Interviewer: A tryptophan on a strand stands out at this site on the target, an aldo/keto reductase from Actinomycetes. The binder is a nanobody.

Target sequence: MDQDLTTTRTAEPVLGAMYFGTRADDALSFDLLDAFVDQGGRWIDTANCYAFWEDPSGVGGQSERVLGRWFAARPGMRERVRLATKVRHQPLVPHEWPSSAEGLSAEAIERGFAASLDRLGLDSVDLLWAHAEDRSVPLDETVAAFGELVADGRAGRLGASNHAAWRVEQARAIAREQGVEPWTAVQLRYSYVVPRPGVTLPEGGHVHAERDHSTTRARRASTCGRTRPC

Starting design: QVQLVESGGGSVQAGGSLRLSCAASGVTDGIYIMGWFRQAPGKQREFVAAIYVESGKTYYADSVKGRFTITRDNAKNTMYLQMDSLKPEDTAVYYCNARALPDPLYTKSYWGQGTQVTVSS

Structure prediction before any mutation:
Amino acid sequence: MDQDLTTTRTAEPVLGAMYFGTRADDALSFDLLDAFVDQGGRWIDTANCYAFWEDPSGVGGQSERVLGRWFAARPGMRERVRLATKVRHQPLVPHEWPSSAEGLSAEAIERGFAASLDRLGLDSVDLLWAHAEDRSVPLDETVAAFGELVADGRAGRLGASNHAAWRVEQARAIAREQGVEPWTAVQLRYSYVVPRPGVTLPEGGHVHAERDHSTTRARRASTCGRTRPC
Amino acid sequence: QVQLVESGGGSVQAGGSLRLSCAASGVTDGIYIMGWFRQAPGKQREFVAAIYVESGKTYYADSVKGRFTITRDNAKNTMYLQMDSLKPEDTAVYYCNARALPDPLYTKSYWGQGTQVTVSS
Repeated sequence: MDQDLTTTRTAEPVLGAMYFGTRADDALSFDLLDAFVDQGGRWIDTANCYAFWEDPSGVGGQSERVLGRWFAARPGMRERVRLATKVRHQPLVPHEWPSSAEGLSAEAIERGFAASLDRLGLDSVDLLWAHAEDRSVPLDETVAAFGELVADGRAGRLGASNHAAWRVEQARAIAREQGVEPWTAVQLRYSYVVPRPGVTLPEGGHVHAERDHSTTRARRASTCGRTRPC
Repeated sequence: QVQLVESGGGSVQAGGSLRLSCAASGVTDGIYIMGWFRQAPGKQREFVAAIYVESGKTYYADSVKGRFTITRDNAKNTMYLQMDSLKPEDTAVYYCNARALPDPLYTKSYWGQGTQVTVSS
């Protein structure tokens, strides 16, 4: 059995940062992040498009910027956590999605991920997701571009979100043919920290990843994928 | 644990050549990429070159492409960086790097202590 094609089925909690910088200001976001790490949490999940649908600018980056400020305010924290982000869905024209989404050409991946690293103030991330398929781009171009990011150390591992299983297998076969890092993680259902108004952080600041037994797990997101990316 | 030891650094005039070596020892069976990074004073560390252990596929930063060649000797667990047509802007501390995959979600990086390369005009 090939370990390179595994689902993200860890019991380890993942803190979802989707609404940091939009529904949660810096003070609340930092409190949640600090509490998560203090309780032993390590994985933080964001995306370059988070959360354009909640911001008057109509473009993403708010979540990554909050995380960037947090890392700057907490010396040494980068080594205590593992960071995942995603590219594919950033609107190139404000408020226009999915029609202006960046996609997964080599140029789009390079530009979009460079912008993510800049917002985060980091040299690298631990896990980079292809946030959704881009069937307008030859898959070998997409695979090669992600492979370069692993080769030069900007990304640790690669994953696919919102891809058909056969597309993930095709991408892995292409990666093996190209001699580059195959995509090893697949988007899983997982719990987020979802702060309620007025609730203190200790009870709601901890997120557990749900077990993934293939495709049978229920999604937690409401209208994700229909009107906005997840 | 993996230990990485660089050697081969030194001073040369512009247009000269140097060959860096990086010997890996310890528990090396999980290493899937080896590479070189460099850091000039006051600058961030930057990627130079990498090689995938299994496939042998190589990558180079644009600034060194065509001048630097990365190779690996499987029998000696040693990686080399041949640096030709050196320029003053290549002056930096060069670090050997190895990356391992201990599980599906984590990558572990190992770093050498660095070797100085100085290119005078």

How should I read the answers?

Designer: Every structure and effect on binding here is a computed estimate, not a measurement. Numbering runs sequentially along each chain, with no antibody scheme. That tryptophan is the target's W43, and the binder's CDR3 lies against it and the strand residues R82 and R157. CDR2 meets the target's helix around A151 and the loop from G179 to E181. Each design changes the binder and is compared with the template, the best design so far.

Interviewer: True or false: Y52S+Y59I, both in CDR2, weakens binding.

Designer: True, it is predicted to be far weaker, with no reliable placement. In the template, Y52 hydrogen-bonds to the backbone of the target's G147 and E181, while Y59 rests against the target's E148, A151 and V180. Losing both rings probably strips away much of that surface. The template stays.

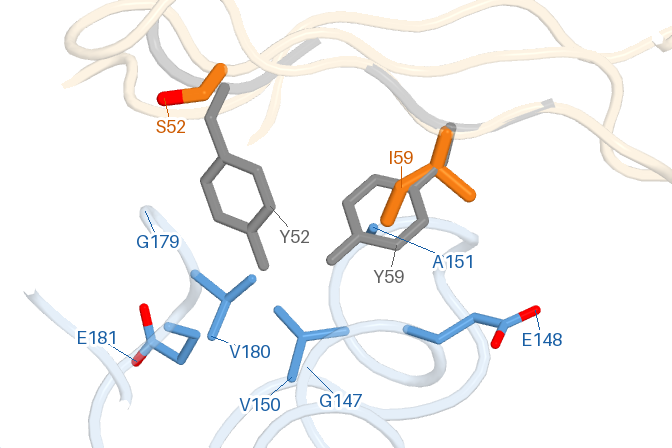
Y52S+Y59I laid onto the earlier pose near target G147, A151 and E181, with old side chains gray, new ones orange and target residues blue. Throughout, dashed lines are the polar contacts of just the one model drawn; only those that persist from model to model count as bonds in the text.

Interviewer: Is L101I+L105Y, in CDR3, better, worse or the same?

Designer: About the same, by prediction. Isoleucine keeps leucine's contact with the target's R157. L105 only grazes the target's W43, whereas tyrosine leans on it, but the binder's Y106 loses its hydrogen bond to W43. Gain and loss may cancel, and neither change is kept.

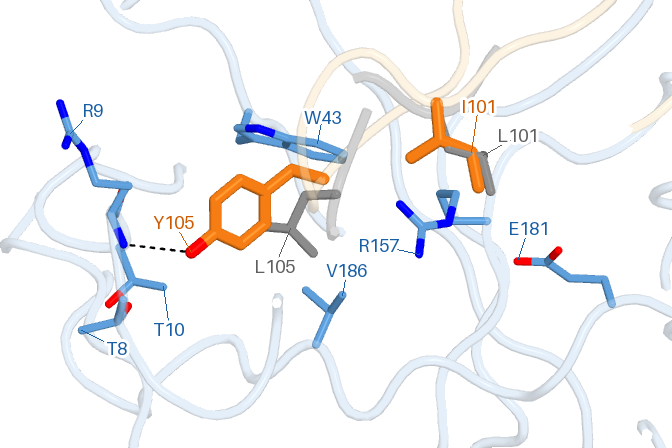
L101I+L105Y with target W43 and R157.

Interviewer: Say what S55A+Y59I does to the interaction.

Designer: It loosens the modelled interaction greatly, leaving no dependable pose. S55, in CDR2, hydrogen-bonds to the backbone of the target's G179, and alanine has no hydroxyl for that. Y59 also loses its ring again, so either change could be responsible. Both are dropped.

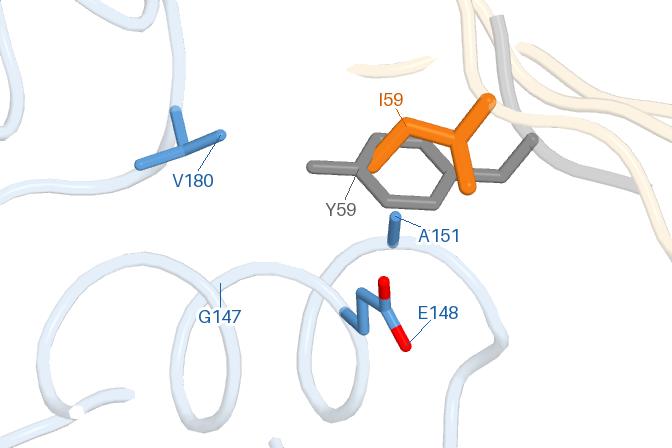
Y59I with target E148, A151 and V180.

Interviewer: Would R99F+T107E, in CDR3, tighten or loosen the grip?

Designer: Loosen it severely, the prediction says, and the binder finds no settled position. R99 hydrogen-bonds to the backbone of the target's V150 and A151, and T107 to that of the target's G156. Backbone carbonyls need donors, which neither phenylalanine nor a charged glutamate side chain supplies. That may be the cause. The template stands.

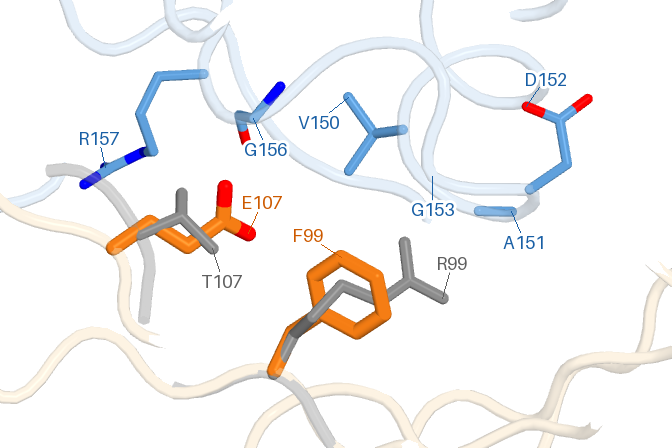
R99F+T107E laid onto the earlier pose near target V150, A151 and G156.

Interviewer: Say whether Y52F+Y59R raises binding.

Designer: It doesn't; predicted binding falls steeply and the pose is unresolved. Phenylalanine keeps the ring of Y52 but lacks its hydrogen-bonding hydroxyl. Arginine at 59 puts a charge where a ring covered the target's A151 and V180. I can't separate the two, and neither goes forward.

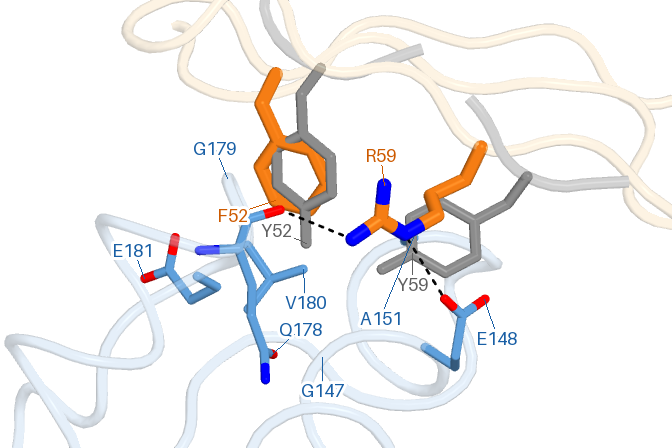
Y52F+Y59R with target G147, A151, V180 and E181.

Interviewer: Evaluate Y52R alone: better binder, worse binder or equivalent?

Designer: A far worse binder in the model, with no trustworthy placement, so it is discarded. This isolates position 52. Arginine can donate hydrogen bonds, but tyrosine holds its hydroxyl on a rigid ring lying against the target's A151 and V180. With the serine and phenylalanine designs, that suggests both ring and hydroxyl matter.

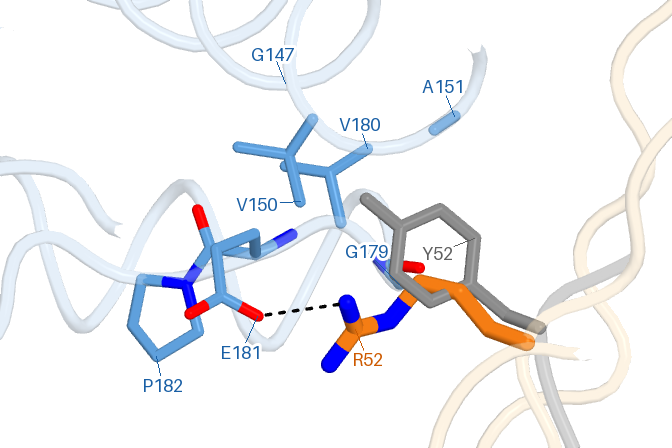
Y52R with target G147, A151, V180 and E181.

Interviewer: True or false: S55D+L105D makes a weaker binder.

Designer: True, much weaker as computed, and no convincing complex forms. Aspartate at 55 may face the carbonyl of the target's G179 with nothing to donate. At 105 it replaces a leucine that only brushes the target's W43 and R157, adding a charge that may be costly to bury. The template is unchanged.

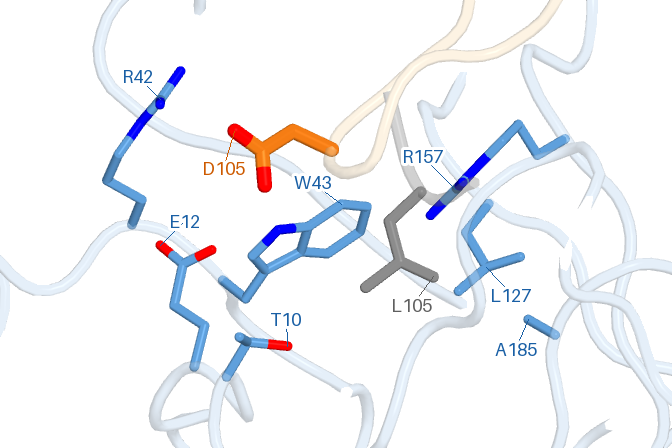
L105D with target W43, L127 and R157.

Interviewer: Is I33M+S55D better, worse or the same?

Designer: Predicted far worse, again without a credible pose. I33, in CDR1, sits against the target's V150, and the longer methionine may crowd it. Yet every design that removes the S55 hydroxyl has fared badly, always with a second change, so the blame is uncertain. Neither is kept.

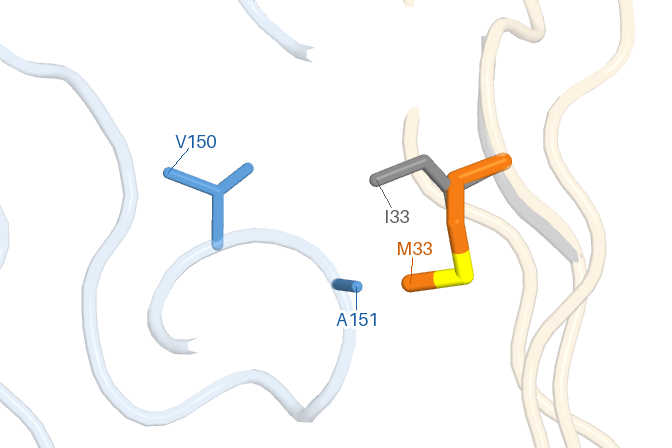
I33M laid onto the earlier pose near target V150 and A151.

Interviewer: What does I33V+L101I do to the interaction?

Designer: It tightens the predicted interaction, and this becomes the template. Position 33 shifts from the target's V150 to A151, while 101 stays on the target's R157. The binder's A50 now reaches A151 and its Y52 reaches V150, although K57, Y106 and T107 each lose a hydrogen bond. Perhaps the smaller valine lets the helix nestle closer, but neither change is isolated.

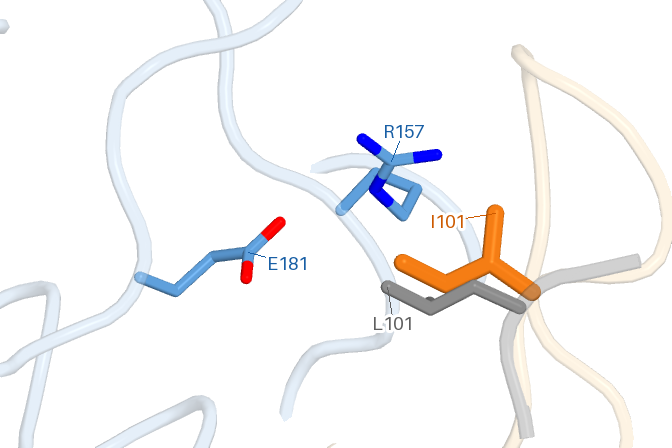
L101I with target R157 and E181.

Interviewer: Would Y32L, in CDR1, tighten or loosen the grip?

Designer: Tighten it, according to the model, so it enters the template. Tyrosine lies against the target's V150 and E181 and hydrogen-bonds to the backbone of G156, while leucine hardly reaches the first two. The binder's D103 gains a backbone hydrogen bond to the target's R157. The local contacts don't explain the gain, though CDR3 may seat better.

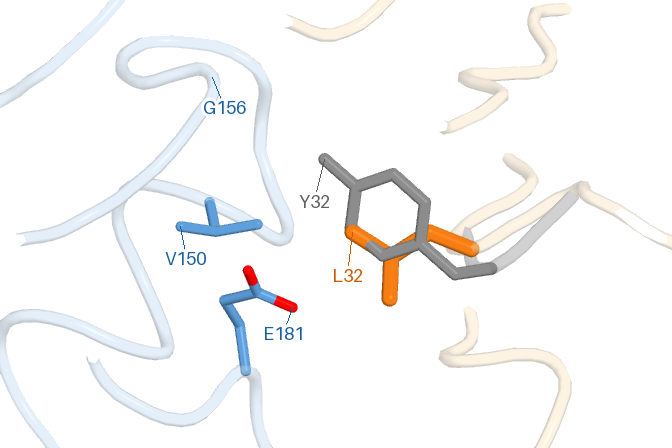
Y32L with target V150, G156 and E181.

Interviewer: Does L105K+Y106H raise binding?

Designer: It doesn't; expected binding drops sharply, and the template stays. In this template L105 nestles against the target's W43, L188 and Y190, whereas lysine only skims W43 and R157. Histidine keeps the contact of Y106 with the target's R82. Losing that greasy patch and bringing a positive charge near arginine are plausible causes.

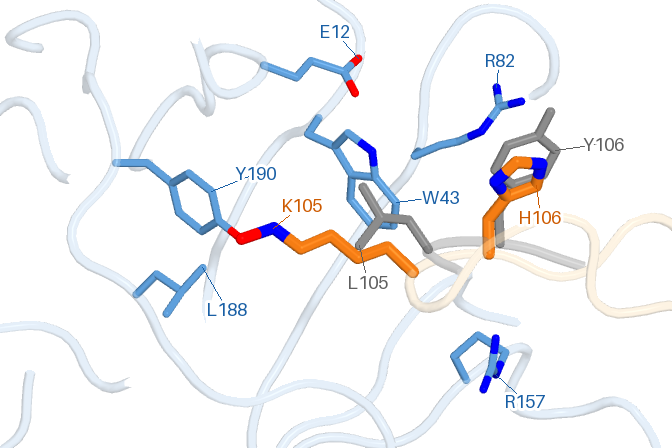
L105K+Y106H with target W43, R82, L188 and Y190.

Interviewer: Evaluate L32F+P104E: better, worse or equivalent?

Designer: A better binder by prediction, and the new template. Phenylalanine restores firm contact with the target's V150 and E181. Glutamate at 104 keeps proline's backbone hydrogen bond to the target's R157 and extends to T184, V186 and R211. The added surface probably outweighs a lost contact from the binder's V33 and a lost hydrogen bond from its D103. Either change could deserve the credit.

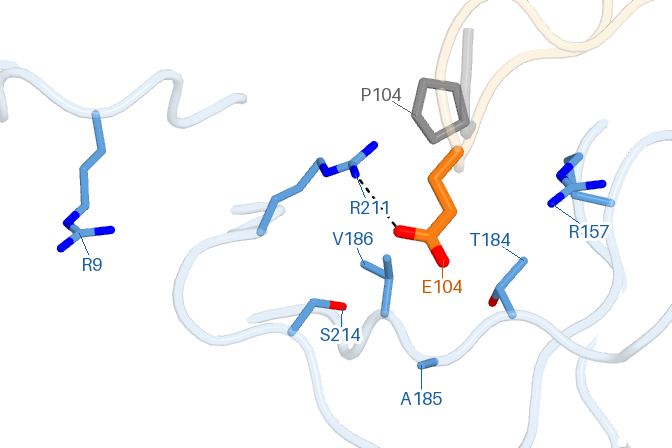
P104E with target R157, T184, V186 and R211.

Interviewer: True or false: T107K weakens binding.

Designer: True, the computed loss is large, so threonine stays. Lysine still touches the target's G156 but lacks the hydrogen bond threonine makes to its backbone. The binder's F32 also leaves the target's E181, and its E104 leaves V186. A long, positive side chain beside the target's R157 may unsettle the loop.

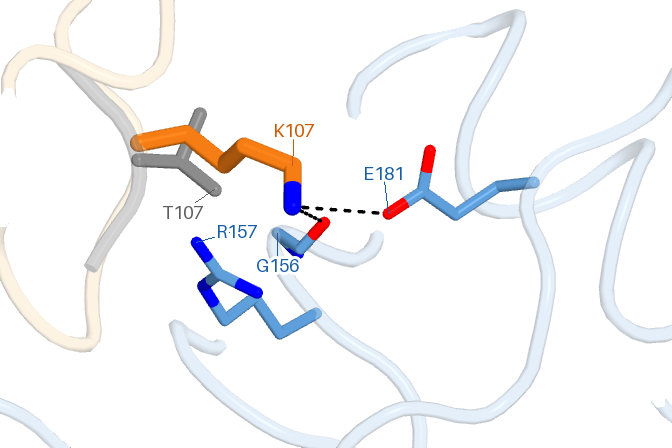
T107K with target G156, R157 and E181.

Interviewer: Is A50W, in CDR2, better, worse or the same?

Designer: Far worse in the prediction, with no clear docking position. The methyl group of A50 meets the target's A151 directly, and there is probably no room for an indole ring against that helix. Alanine remains.

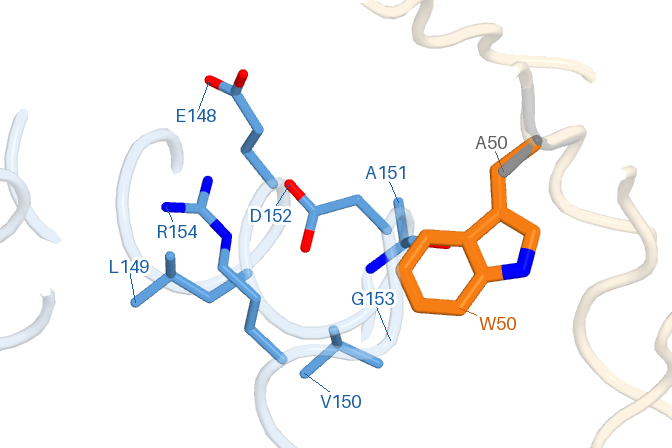
A50W laid onto the earlier pose near target V150, A151 and D152.

Interviewer: Say what F32L+Y106S does to the interaction.

Designer: It loosens the modelled interaction, and the template holds. Leucine touches the target's E181 but gives up V150. Serine forms a backbone hydrogen bond to the target's R157 but abandons the contact of Y106 with R82, and the binder's E104 slips off the target's V186. A few new contacts elsewhere apparently don't make up for two lost rings.

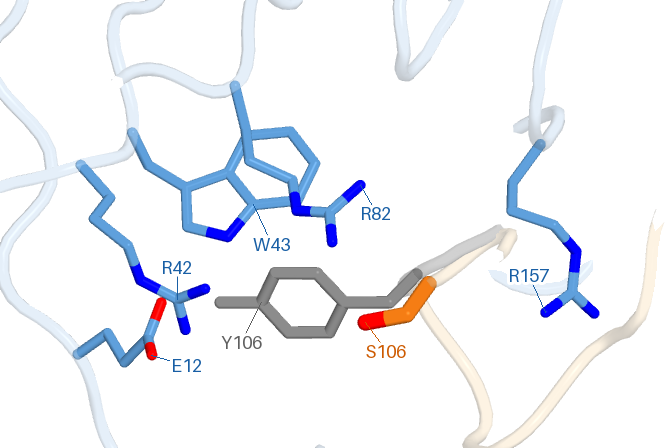
Y106S with target W43, R82 and R157.

Interviewer: Would I101L+Y106T tighten or loosen the grip?

Designer: The model expects it to loosen, so neither is adopted. Position 101 stays on the target's R157. Threonine still touches the target's R82 and adds a backbone hydrogen bond to R157, and the binder's D103 and E104 gain backbone bonds too. However, E104 loses the target's V186, and the binder's T107 loses its bond to G156. The large tyrosine ring may fill this spot best, though it is never changed alone.

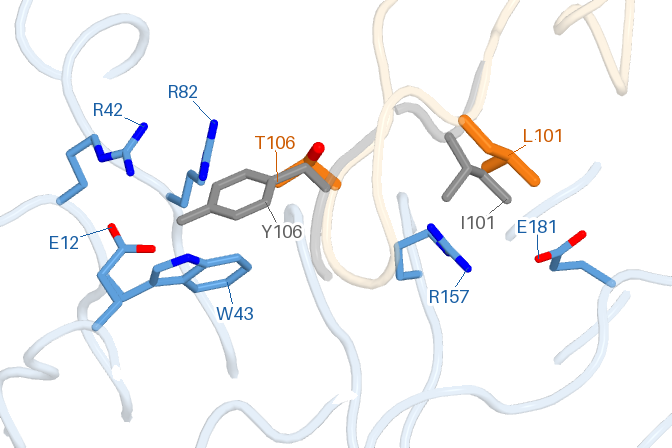
I101L+Y106T with target W43, R82 and R157.

Interviewer: Say whether P102E+T107A raises binding.

Designer: It does, by prediction, and it becomes the template. P102 has no lasting contact, whereas glutamate forms a salt bridge with the target's R82. Alanine gives up the hydrogen bond to the target's G156 and rests on R157. The binder's Y52 gains the target's V150, Y106 gains D126, and D103 regains its backbone bond to R157. The salt bridge is a tempting explanation, but the changes come together. Since the G156 bond seems dispensable, length or charge probably explains the trouble with lysine at 107.

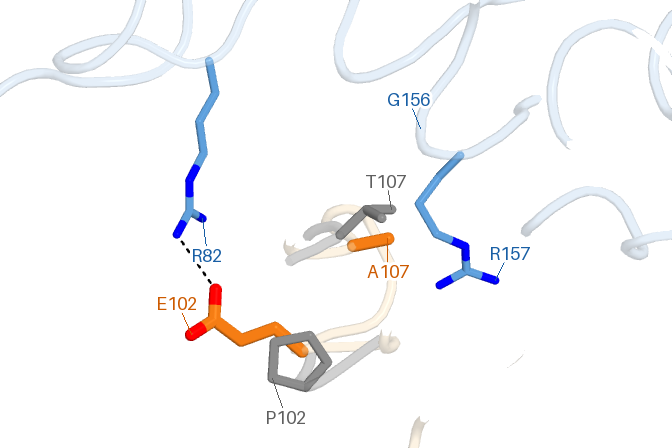
P102E+T107A with target R82, G156 and R157.

Interviewer: Which design is best overall?

Designer: That one, carrying Y32F+I33V+L101I+P102E+P104E+T107A. It is predicted to bind far better than the start, with a confidently modelled interface.

Final design: QVQLVESGGGSVQAGGSLRLSCAASGVTDGIFVMGWFRQAPGKQREFVAAIYVESGKTYYADSVKGRFTITRDNAKNTMYLQMDSLKPEDTAVYYCNARAIEDELYAKSYWGQGTQVTVSS

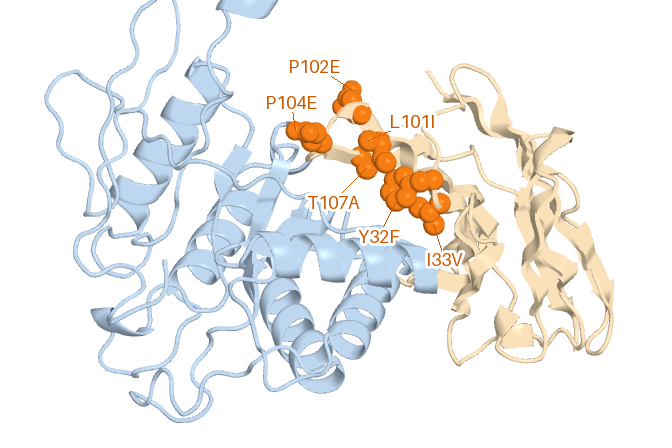
The whole final complex, with the target pale blue, the binder pale orange and side chains that differ from the start as orange spheres.

Interviewer: What does this target want from a binder?

Designer: Around the target's A151 helix and G179 loop, the predictions favor close shape and hydrogen bonds to backbone. That means tyrosine at binder position 52, small residues at 33 and 50, and a hydrophobic one at 32. S55, Y59 and R99 look worth keeping, though each is changed only in pairs.

Along the strands, they favor an acidic CDR3 with hydrophobic support. The binder's E102 and D103 pair with the target's R82, while D103 and E104 bond through backbone to R157, where I101 and a small residue at 107 also rest. The binder's L105 covers the target's W43, L127, V186 and L188, and Y106 lies against W43 and R82. The predictions argue against bulk at 50, replacing Y52, charge at 105, shrinking Y106, and a long charged side chain at 107.